# A Nanobody Against Dihydroneopterin Aldolase, Residue by Residue

Our target is dihydroneopterin aldolase from a Verrucomicrobiaceae bacterium: MSSSTTRRRNSAGFPPPTLSNSISTNPPASSSRRLSDRNSFPMQTPDTIEIRRLRVETHIGVPDEERAASQTLLVTIRMTPSQGFDGLADDISRTIDYYQVSLSIEALAAAKPRKLIETLATDIAGHLLENHPLSHVAITIEKHILPNTECVAVHIERAR

Our starting binder is this nanobody: EVQLVESGGGLVQAGGSLRLSCAASGFTFSSVVHTWYRQAPGKEREWVAAIVDGDLTLYADSVKGRFTISRDNSKNTVYLQMNSLKPEDTAVYYCNVKLRRDRYPWTSYWGQGTQVTVSS

Predicted structure:
Amino acid sequence: MSSSTTRRRNSAGFPPPTLSNSISTNPPASSSRRLSDRNSFPMQTPDTIEIRRLRVETHIGVPDEERAASQTLLVTIRMTPSQGFDGLADDISRTIDYYQVSLSIEALAAAKPRKLIETLATDIAGHLLENHPLSHVAITIEKHILPNTECVAVHIERAR
Amino acid sequence: EVQLVESGGGLVQAGGSLRLSCAASGFTFSSVVHTWYRQAPGKEREWVAAIVDGDLTLYADSVKGRFTISRDNSKNTVYLQMNSLKPEDTAVYYCNVKLRRDRYPWTSYWGQGTQVTVSS
């Protein structure tokens, strides 16, 4: 993913100072503020933890002979903890242990053969939501199988 | 040396139950994936169930609700409880363990298998 942390959220952000004053210049215009009528503050992007392109070994593929041999897939996981990063007190017990997450995903991939990478993605998302205090997960799995492209990838998102 | 010994197979009537055991030695359970596979005569080896981290269990659709995989760390043994057995469950059942150290690839180890025969 092209990880722009601020996601042009400028779609959601306020305009630059040059001409951003599209709301009437006066607070006393009690009922005529434009953008501010719904939300005067910019929407805050949730805090996330991302594991990028984790190598997992798995038996995957629709043809039996392909699935018989282990293949390496690349798994990207973006997790939104139910509670943001404020108030952690530098204590790992108050956040998601991404090392333990990575180990569990590697084991989940190794534990079962699957025909579809979509199935592995949904299994990972369900496992993470069930076992960690997350409000949202996004999973991308890359399979480097076709000639003439870098990879085939699936992407899913799930919320609690 | 990693060793896996299956036991508990046998002949049982349809609708009956069996419990398979896989006694393991030469490693600790804390970093492993345990799996049961089965192979019927003339067919490919088929994945049946797995247990990861002692709590996460996975099952093939054909056995969900009838089979239960579990682990007893004090005995270094994994079990497959098979209930409501059907003739199509007839197969040699194999215990498999996948081990991993650090960033090395998973290494797979197999038992010798135990025969399960379900008569109608």
């Amino acid at each position: 993913m092209s990880s722009s942390t601020t996601r042009r959220r400028n779609s959601a952000g306020f305009p630059p100072p040059t001409l951003s004053n599209s709301i009437s210049t006066n607070p006393p215009a009690s009922s005529s503020r434009r953008l501010s009528d719904r939300n005067s503050f910019p929407m805050q992007t949730p805090d996330t933890i991302e594991i990028r392109r984790l190598r997992v070994e798995t038996h995957i593929g629709v043809p039996d002979e392909e699935r018989a041999a282990s293949q390496t897939l690349l798994v990207t996981i973006r997790m939104t903890p139910s509670q943001g990063f404020d108030g952690l007190a530098d204590d790992i017990s108050r956040t998601i242990d991404y090392y333990q997450v990575s180990l569990s995903i590697e084991a989940l991939a190794a534990a079962k053969p699957r025909k579809l990478i979509e199935t592995l993605a949904t299994d990972i998302a369900g496992h993470l939501l069930e076992n960690h205090p997350l409000s949202h997960v996004a999973i991308t799995i890359e399979k480097h199988i076709l000639p003439n492209t870098e990879c085939v990838a699936v992407h899913i998102e799930r919320a609690r | 040396e990693v060793q896996l010994v299956e036991s508990g197979g046998g002949l049982v009537q349809a609708g009956g139950s069996l419990r398979l055991s896989c006694a393991a030695s030469g490693f600790t359970f804390s970093s492993v994936v345990h799996t049961w596979y089965r192979q019927a005569p003339g067919k490919e080896r088929e994945w049946v169930a797995a247990i990861v981290d002692g709590d996460l269990t996975l099952y093939a659709d054909s056995v969900k609700g009838r089979f239960t995989i579990s682990r007893d760390n004090s005995k270094n043994t994994v079990y497959l409880q098979m209930n409501s057995l059907k003739p199509e469950d007839t197969a040699v059942y194999y215990c498999n363990v996948k081990l991993r150290r650090d960033r090395y690839p998973w290494t797979s180890y197999w038992g010798q298998g135990t025969q399960v025969t379900v008569s109608s």

The site centers on a target helix carrying Glu106, Ala107, Leu108, Ala110 and Ala111. Lys112 and Pro113 follow in a loop, with His127 on another helix and Glu57 on a strand. Nanobody numbering is simply sequential.

All structures and outcomes here come from comparing computer predictions of the interface, and none is measured. We judge each mutant against the reference, the best design so far.

## CDR3 and the loops around the central helix

We begin in CDR3 with Arg100Ser, which is disfavored by the calculation. The arginine forms a salt bridge with target Glu106, while the short, neutral serine finds no lasting partner. Losing that charge pair is the likely cost, so Arg100 stays.

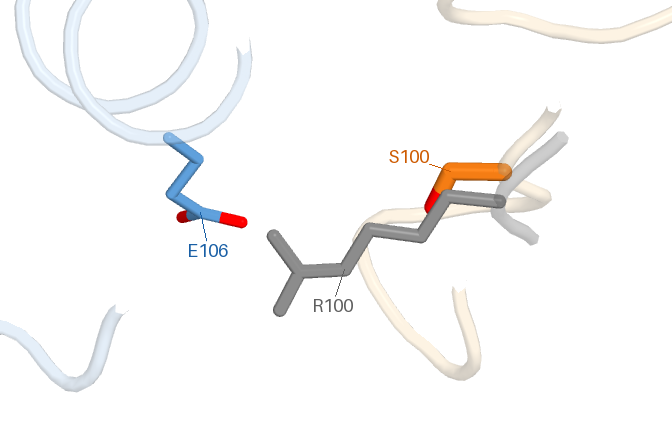
Arg100Ser beside target Glu106, with the old side chain gray, the new one orange and the target blue. Dashes in these pictures mark polar contacts in a single prediction; the description keeps to bonds found in a majority of the models.

Next, Val33Thr in CDR1 with Leu56Pro in CDR2 gives a far poorer predicted binder. In the reference, Val33 rests on target Ala107 and Ala111, and Leu56 on Leu108 and His127. The mutant cannot be placed reliably. Threonine's polarity or proline's backbone constraint could be responsible, and we keep neither.

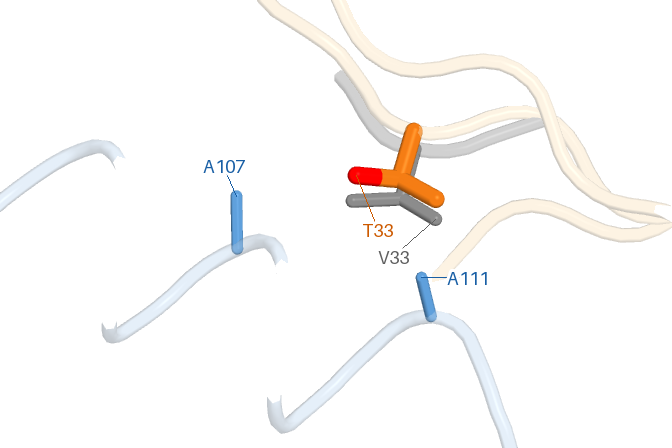
Val33Thr laid onto the reference pose, near target Ala107 and Ala111.

Lys98Val with Pro105Ala, both in CDR3, is strongly disfavored. Lys98 normally lies against target Ala110, and Pro105 just grazes Glu57. With no dependable pose for the mutant, the contacts cannot tell us which change matters.

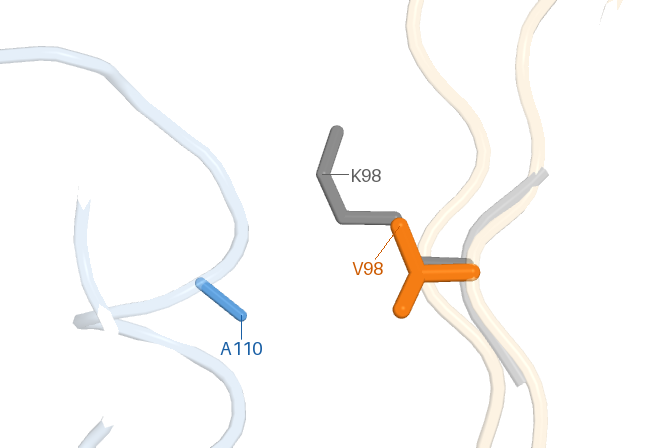
Lys98Val laid onto the reference pose, near target Ala110.

What about Val33Leu alone? The calculation rates it about the same. Leucine keeps valine's contacts with target Ala107 and Ala111 and also reaches Ala110. There seems to be room for a larger hydrophobic group but no clear reward, so we retain valine.

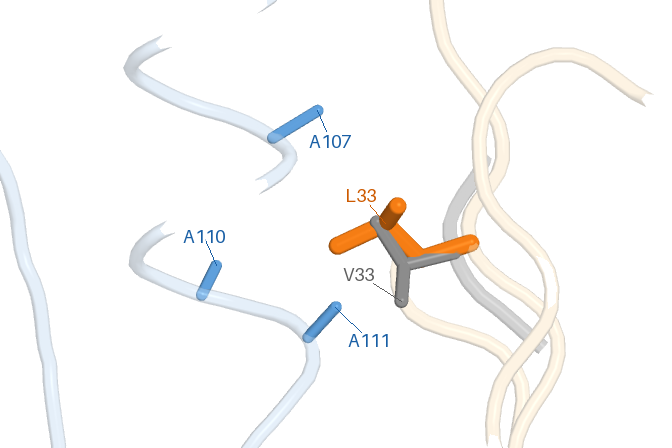
Val33Leu with target Ala107, Ala110 and Ala111.

The mutant combining Leu56Trp and Arg100Tyr is much less likely to bind, by the model, and its position on the target is uncertain. Tyrosine cannot reproduce the salt bridge to target Glu106, and tryptophan may be too bulky where leucine meets Leu108 and His127.

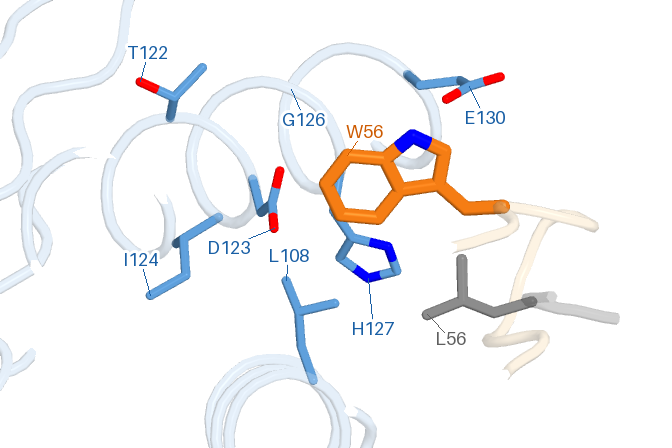
Leu56Trp amid target residues including Leu108, Asp123 and His127.

Lys98Arg makes a poorer predicted binder. The positive charge remains, but packing against target Ala110 gives way to a hydrogen bond with its backbone. That exchange does not obviously explain the loss, though it warns us that a new hydrogen bond need not help.

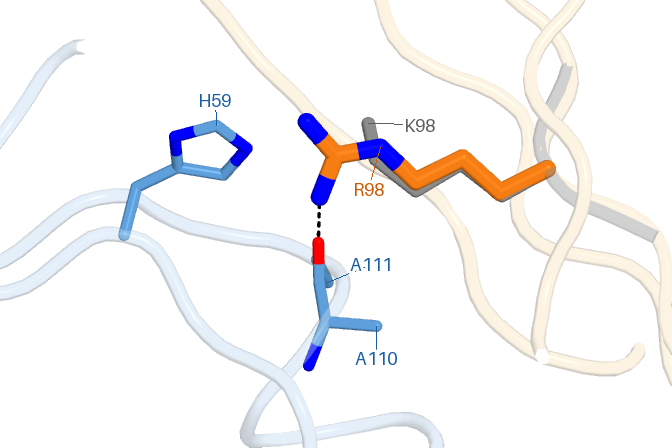
Lys98Arg near target His59, Ala110 and Ala111, with the old binder laid onto the new pose.

Now take Val33Asp with Arg100Ile, which the calculation heavily disfavors. No trustworthy pose emerges, so we reason from the reference. Aspartate would press a charge against the methyl groups of target Ala107 and Ala111, while isoleucine would leave Glu106 without this salt bridge. Either could hurt.

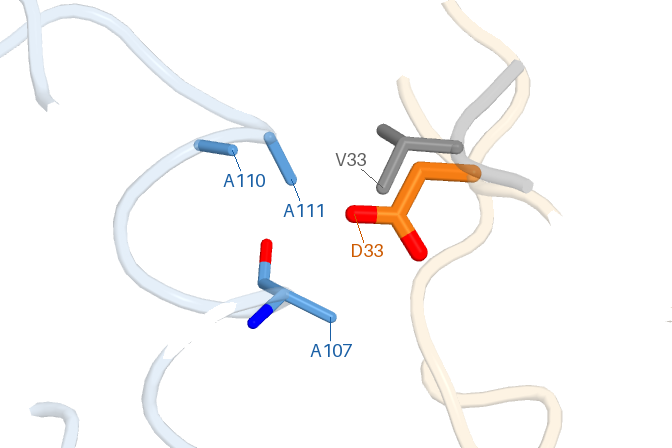
Val33Asp laid onto the reference pose, near target Ala107, Ala110 and Ala111.

## CDR2 and the surface around target Leu108

Thr35Tyr in CDR1 and Leu58Tyr in CDR2 together yield a much poorer predicted binder. Thr35 only brushes target Ala111, and Leu58 sits against Leu108. The aromatic rings might crowd the helix, but the mutant's placement is too uncertain to show that.

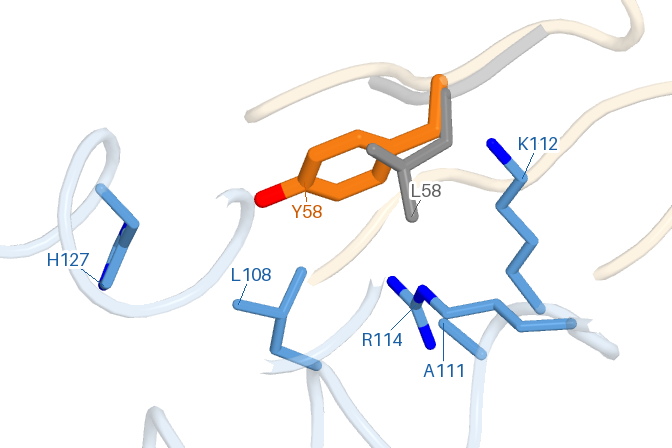
Leu58Tyr laid onto the reference pose, near target Leu108, Lys112 and His127.

Leu58Ile with Lys98Arg is also strongly disfavored. The original residues meet target Leu108 and Ala110, respectively, and the mutant has no reliable pose. Arg98 is already unfavorable alone, and isoleucine's different branching may add to the trouble. Our reference is still the starting design.

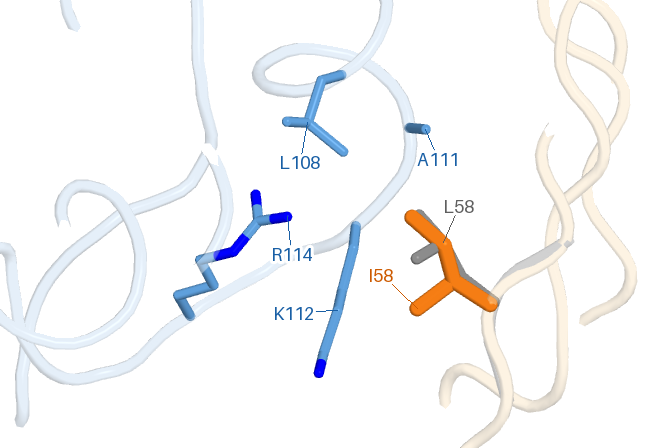
Leu58Ile laid onto the reference pose, near target Leu108, Ala111 and Lys112.

Val52Ile, in CDR2, is favored by the calculation. Valine touches target Ala107, and isoleucine holds that contact while extending to Leu108 and Ala111. The extra carbon plausibly fills space over this nonpolar face of the helix. This mutant becomes the reference.

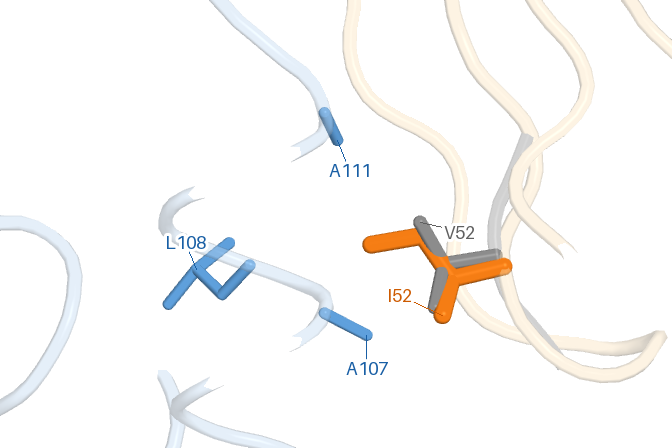
Val52Ile with target Ala107, Leu108 and Ala111.

Adding Thr35Lys and Leu56Ile makes binding far less likely, by the model. In this reference, Thr35 merely skims target Ala111, as Leu56 does Leu108 and His127. The mutant cannot be positioned with confidence. Burying lysine's charge beside an alanine is one possible cause, though isoleucine may contribute. We drop both.

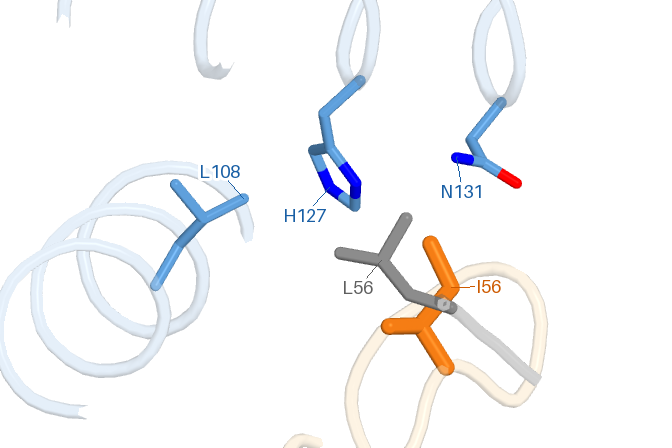
Leu56Ile with target Leu108, His127 and Asn131.

Ile52Leu with Leu58Met produces a far poorer predicted binder. The nanobody now sits differently: residue 52 leaves target Ala107, Leu108 and Ala111 for Leu103 and Ser104, and residue 58 moves from Leu108 to Ser104 and Ala107. Both replacements are still hydrophobic, which suggests that shape matters at one or both positions.

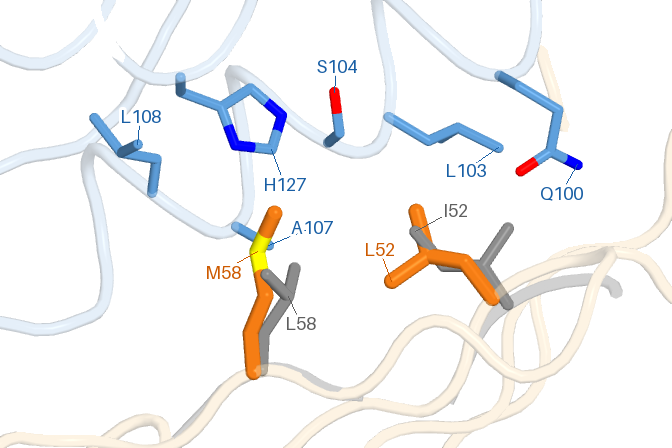
Ile52Leu and Leu58Met near target Leu103, Ser104, Ala107 and Leu108, with the old binder laid onto the new pose.

## The flanks at target Lys112 and Glu57

The calculation favors our next pair, Leu58Asp and Pro105Arg. Residue 58 trades packing on target Leu108 for a salt bridge with Lys112, and Arg105 settles against Glu57, which proline hardly reached. The pose shifts, bringing binder Tyr104 onto target Arg55, while binder Trp106 loses its packing against Glu57. Better charge matching is a reasonable reading, although we cannot divide the credit. Both mutations join the reference.

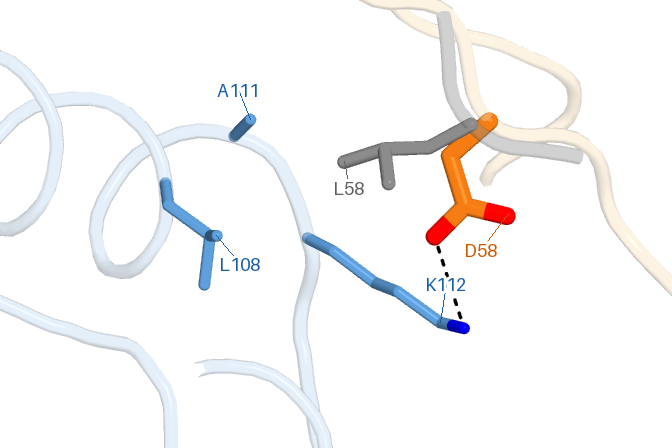
Leu58Asp with target Leu108, Ala111 and Lys112.

With Arg103Lys and Arg105Asn in CDR3, the nanobody is much less likely to bind, by the model. Arg103 hydrogen-bonds to target Ser102, leans on Leu103 and forms a salt bridge with Glu106, while Arg105 rests on Glu57. Neither replacement holds a steady contact. As the pose shifts, binder Trp106 gains a hydrogen bond to target Glu106 but loses its backbone hydrogen bond to Glu57 and its packing on Ala110. Arginine's reach and broad charged tip may be what is missing, and both arginines stay.

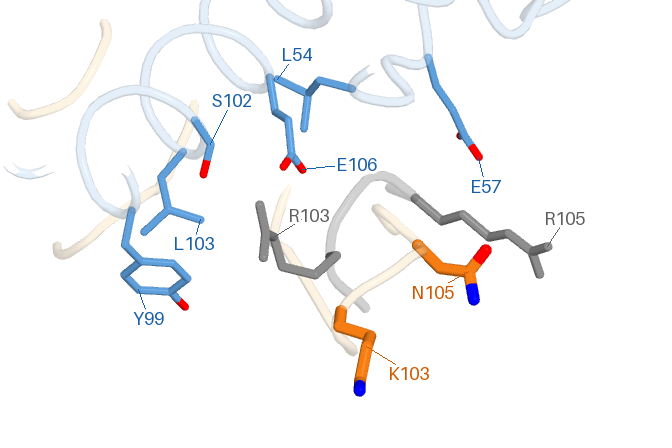
Arg103Lys and Arg105Asn with target residues including Glu57, Ser102, Leu103 and Glu106.

Ala50Phe in CDR2, paired with Arg105Tyr, is disfavored. Alanine scarcely meets target Ala111, whereas phenylalanine covers Leu108, Ala111 and Lys112. However, Tyr105 lets go of target Glu57, and the hydrogen bonds from binder Trp47 to the Ala111 backbone and from the binder's Trp106 backbone to Glu57 disappear. The added packing apparently fails to offset these losses, so the reference stands.

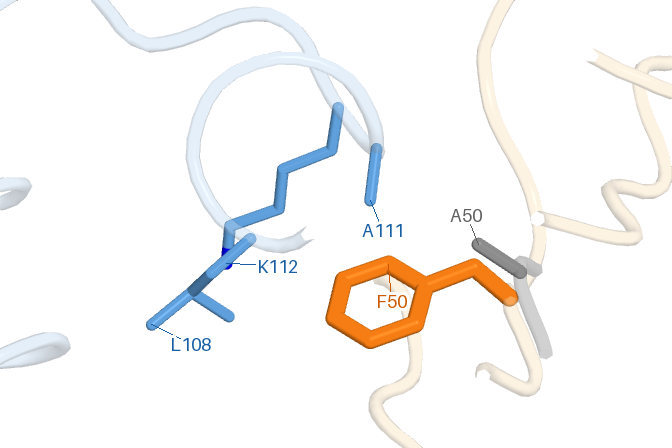
Ala50Phe with target Leu108, Ala111 and Lys112.

## The helix alanines and target His127

Thr35Ile in CDR1 with Asp53Pro in CDR2 gives a better predicted binder. Isoleucine turns a glancing touch on target Ala111 into real packing. Proline lightly meets Ala107, where aspartate had no stable contact. Both put nonpolar groups beside alanines, and proline might also steady its loop. Either could explain the gain, and we carry both forward.

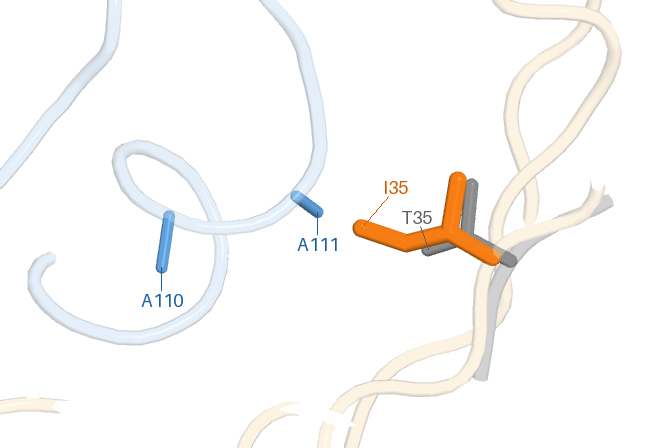
Thr35Ile with target Ala110 and Ala111.

Leu56Thr in CDR2 with Leu99Ile in CDR3 is more likely to bind, by the model. Leu56 only grazes target His127 and Asn131, while threonine nestles against His127 and hydrogen-bonds to it, as suits a small polar side chain. Residue 99 has no steady target contact before or after, but its neighbor Lys98 gains a hydrogen bond to the backbone of target Ala110. An indirect contribution from Ile99 therefore remains possible. We keep both.

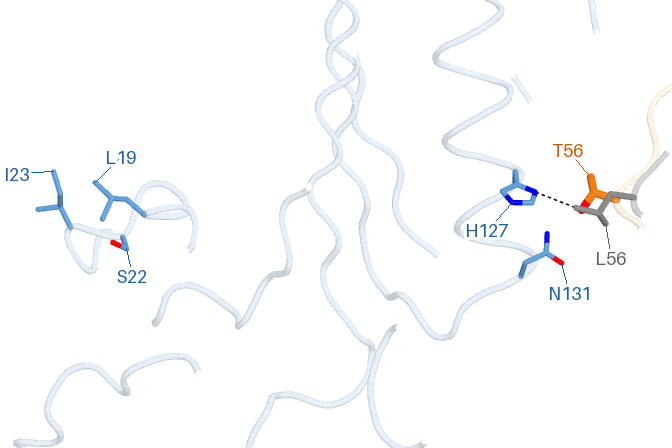
Leu56Thr with target residues including His127 and Asn131.

## The interface as a whole

The best design overall carries Thr35Ile, Val52Ile, Asp53Pro, Leu56Thr, Leu58Asp, Leu99Ile and Pro105Arg. It is a far better predicted binder than the starting nanobody, with a confidently modelled interface.

Here is its sequence: EVQLVESGGGLVQAGGSLRLSCAASGFTFSSVVHIWYRQAPGKEREWVAAIIPGDTTDYADSVKGRFTISRDNSKNTVYLQMNSLKPEDTAVYYCNVKIRRDRYRWTSYWGQGTQVTVSS

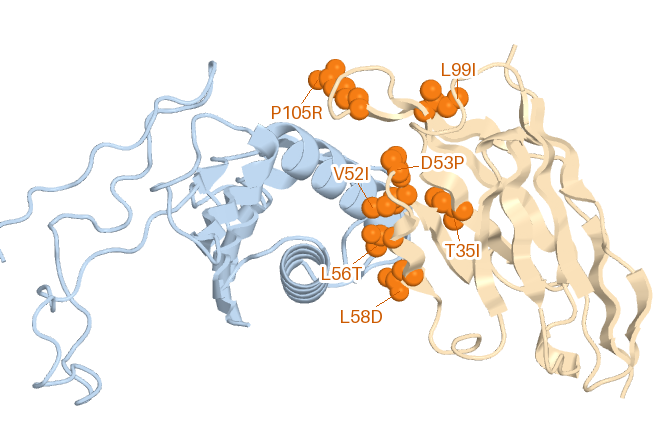
The whole final complex, with the target pale blue, the binder pale orange and the side chains that differ from the start as orange spheres.

So what does this target want? At the center, the predictions favor modest hydrophobic side chains over target Ala107, Leu108 and Ala111, supplied by binder Val33, Ile35, Ala50 and Ile52. Leucine also serves at 33. The binder's framework Trp47 covers target Lys112 and Pro113 and hydrogen-bonds to the Ala111 backbone, while binder Trp106 lies across the helix, its backbone bonded to Glu57.

Around that center, the predictions favor complementary polar groups. Binder Arg100 and Arg103 pair with target Glu106, Arg105 lies on Glu57, Asp58 pairs with Lys112, Thr56 bonds to His127, and Lys98 meets Ala110. The match is imperfect, since binder Glu44 sits near target Asp64 and binder Asp58 near target Asp123, and no mutant isolates the cost of these like charges.

The calculations argue most directly against serine at binder position 100 and arginine at 98. More tentatively, because these mutations come in pairs, they discourage charges at 33 or 35, large rings at 35, 50, 56 or 58, and replacing the arginines at 103 and 105.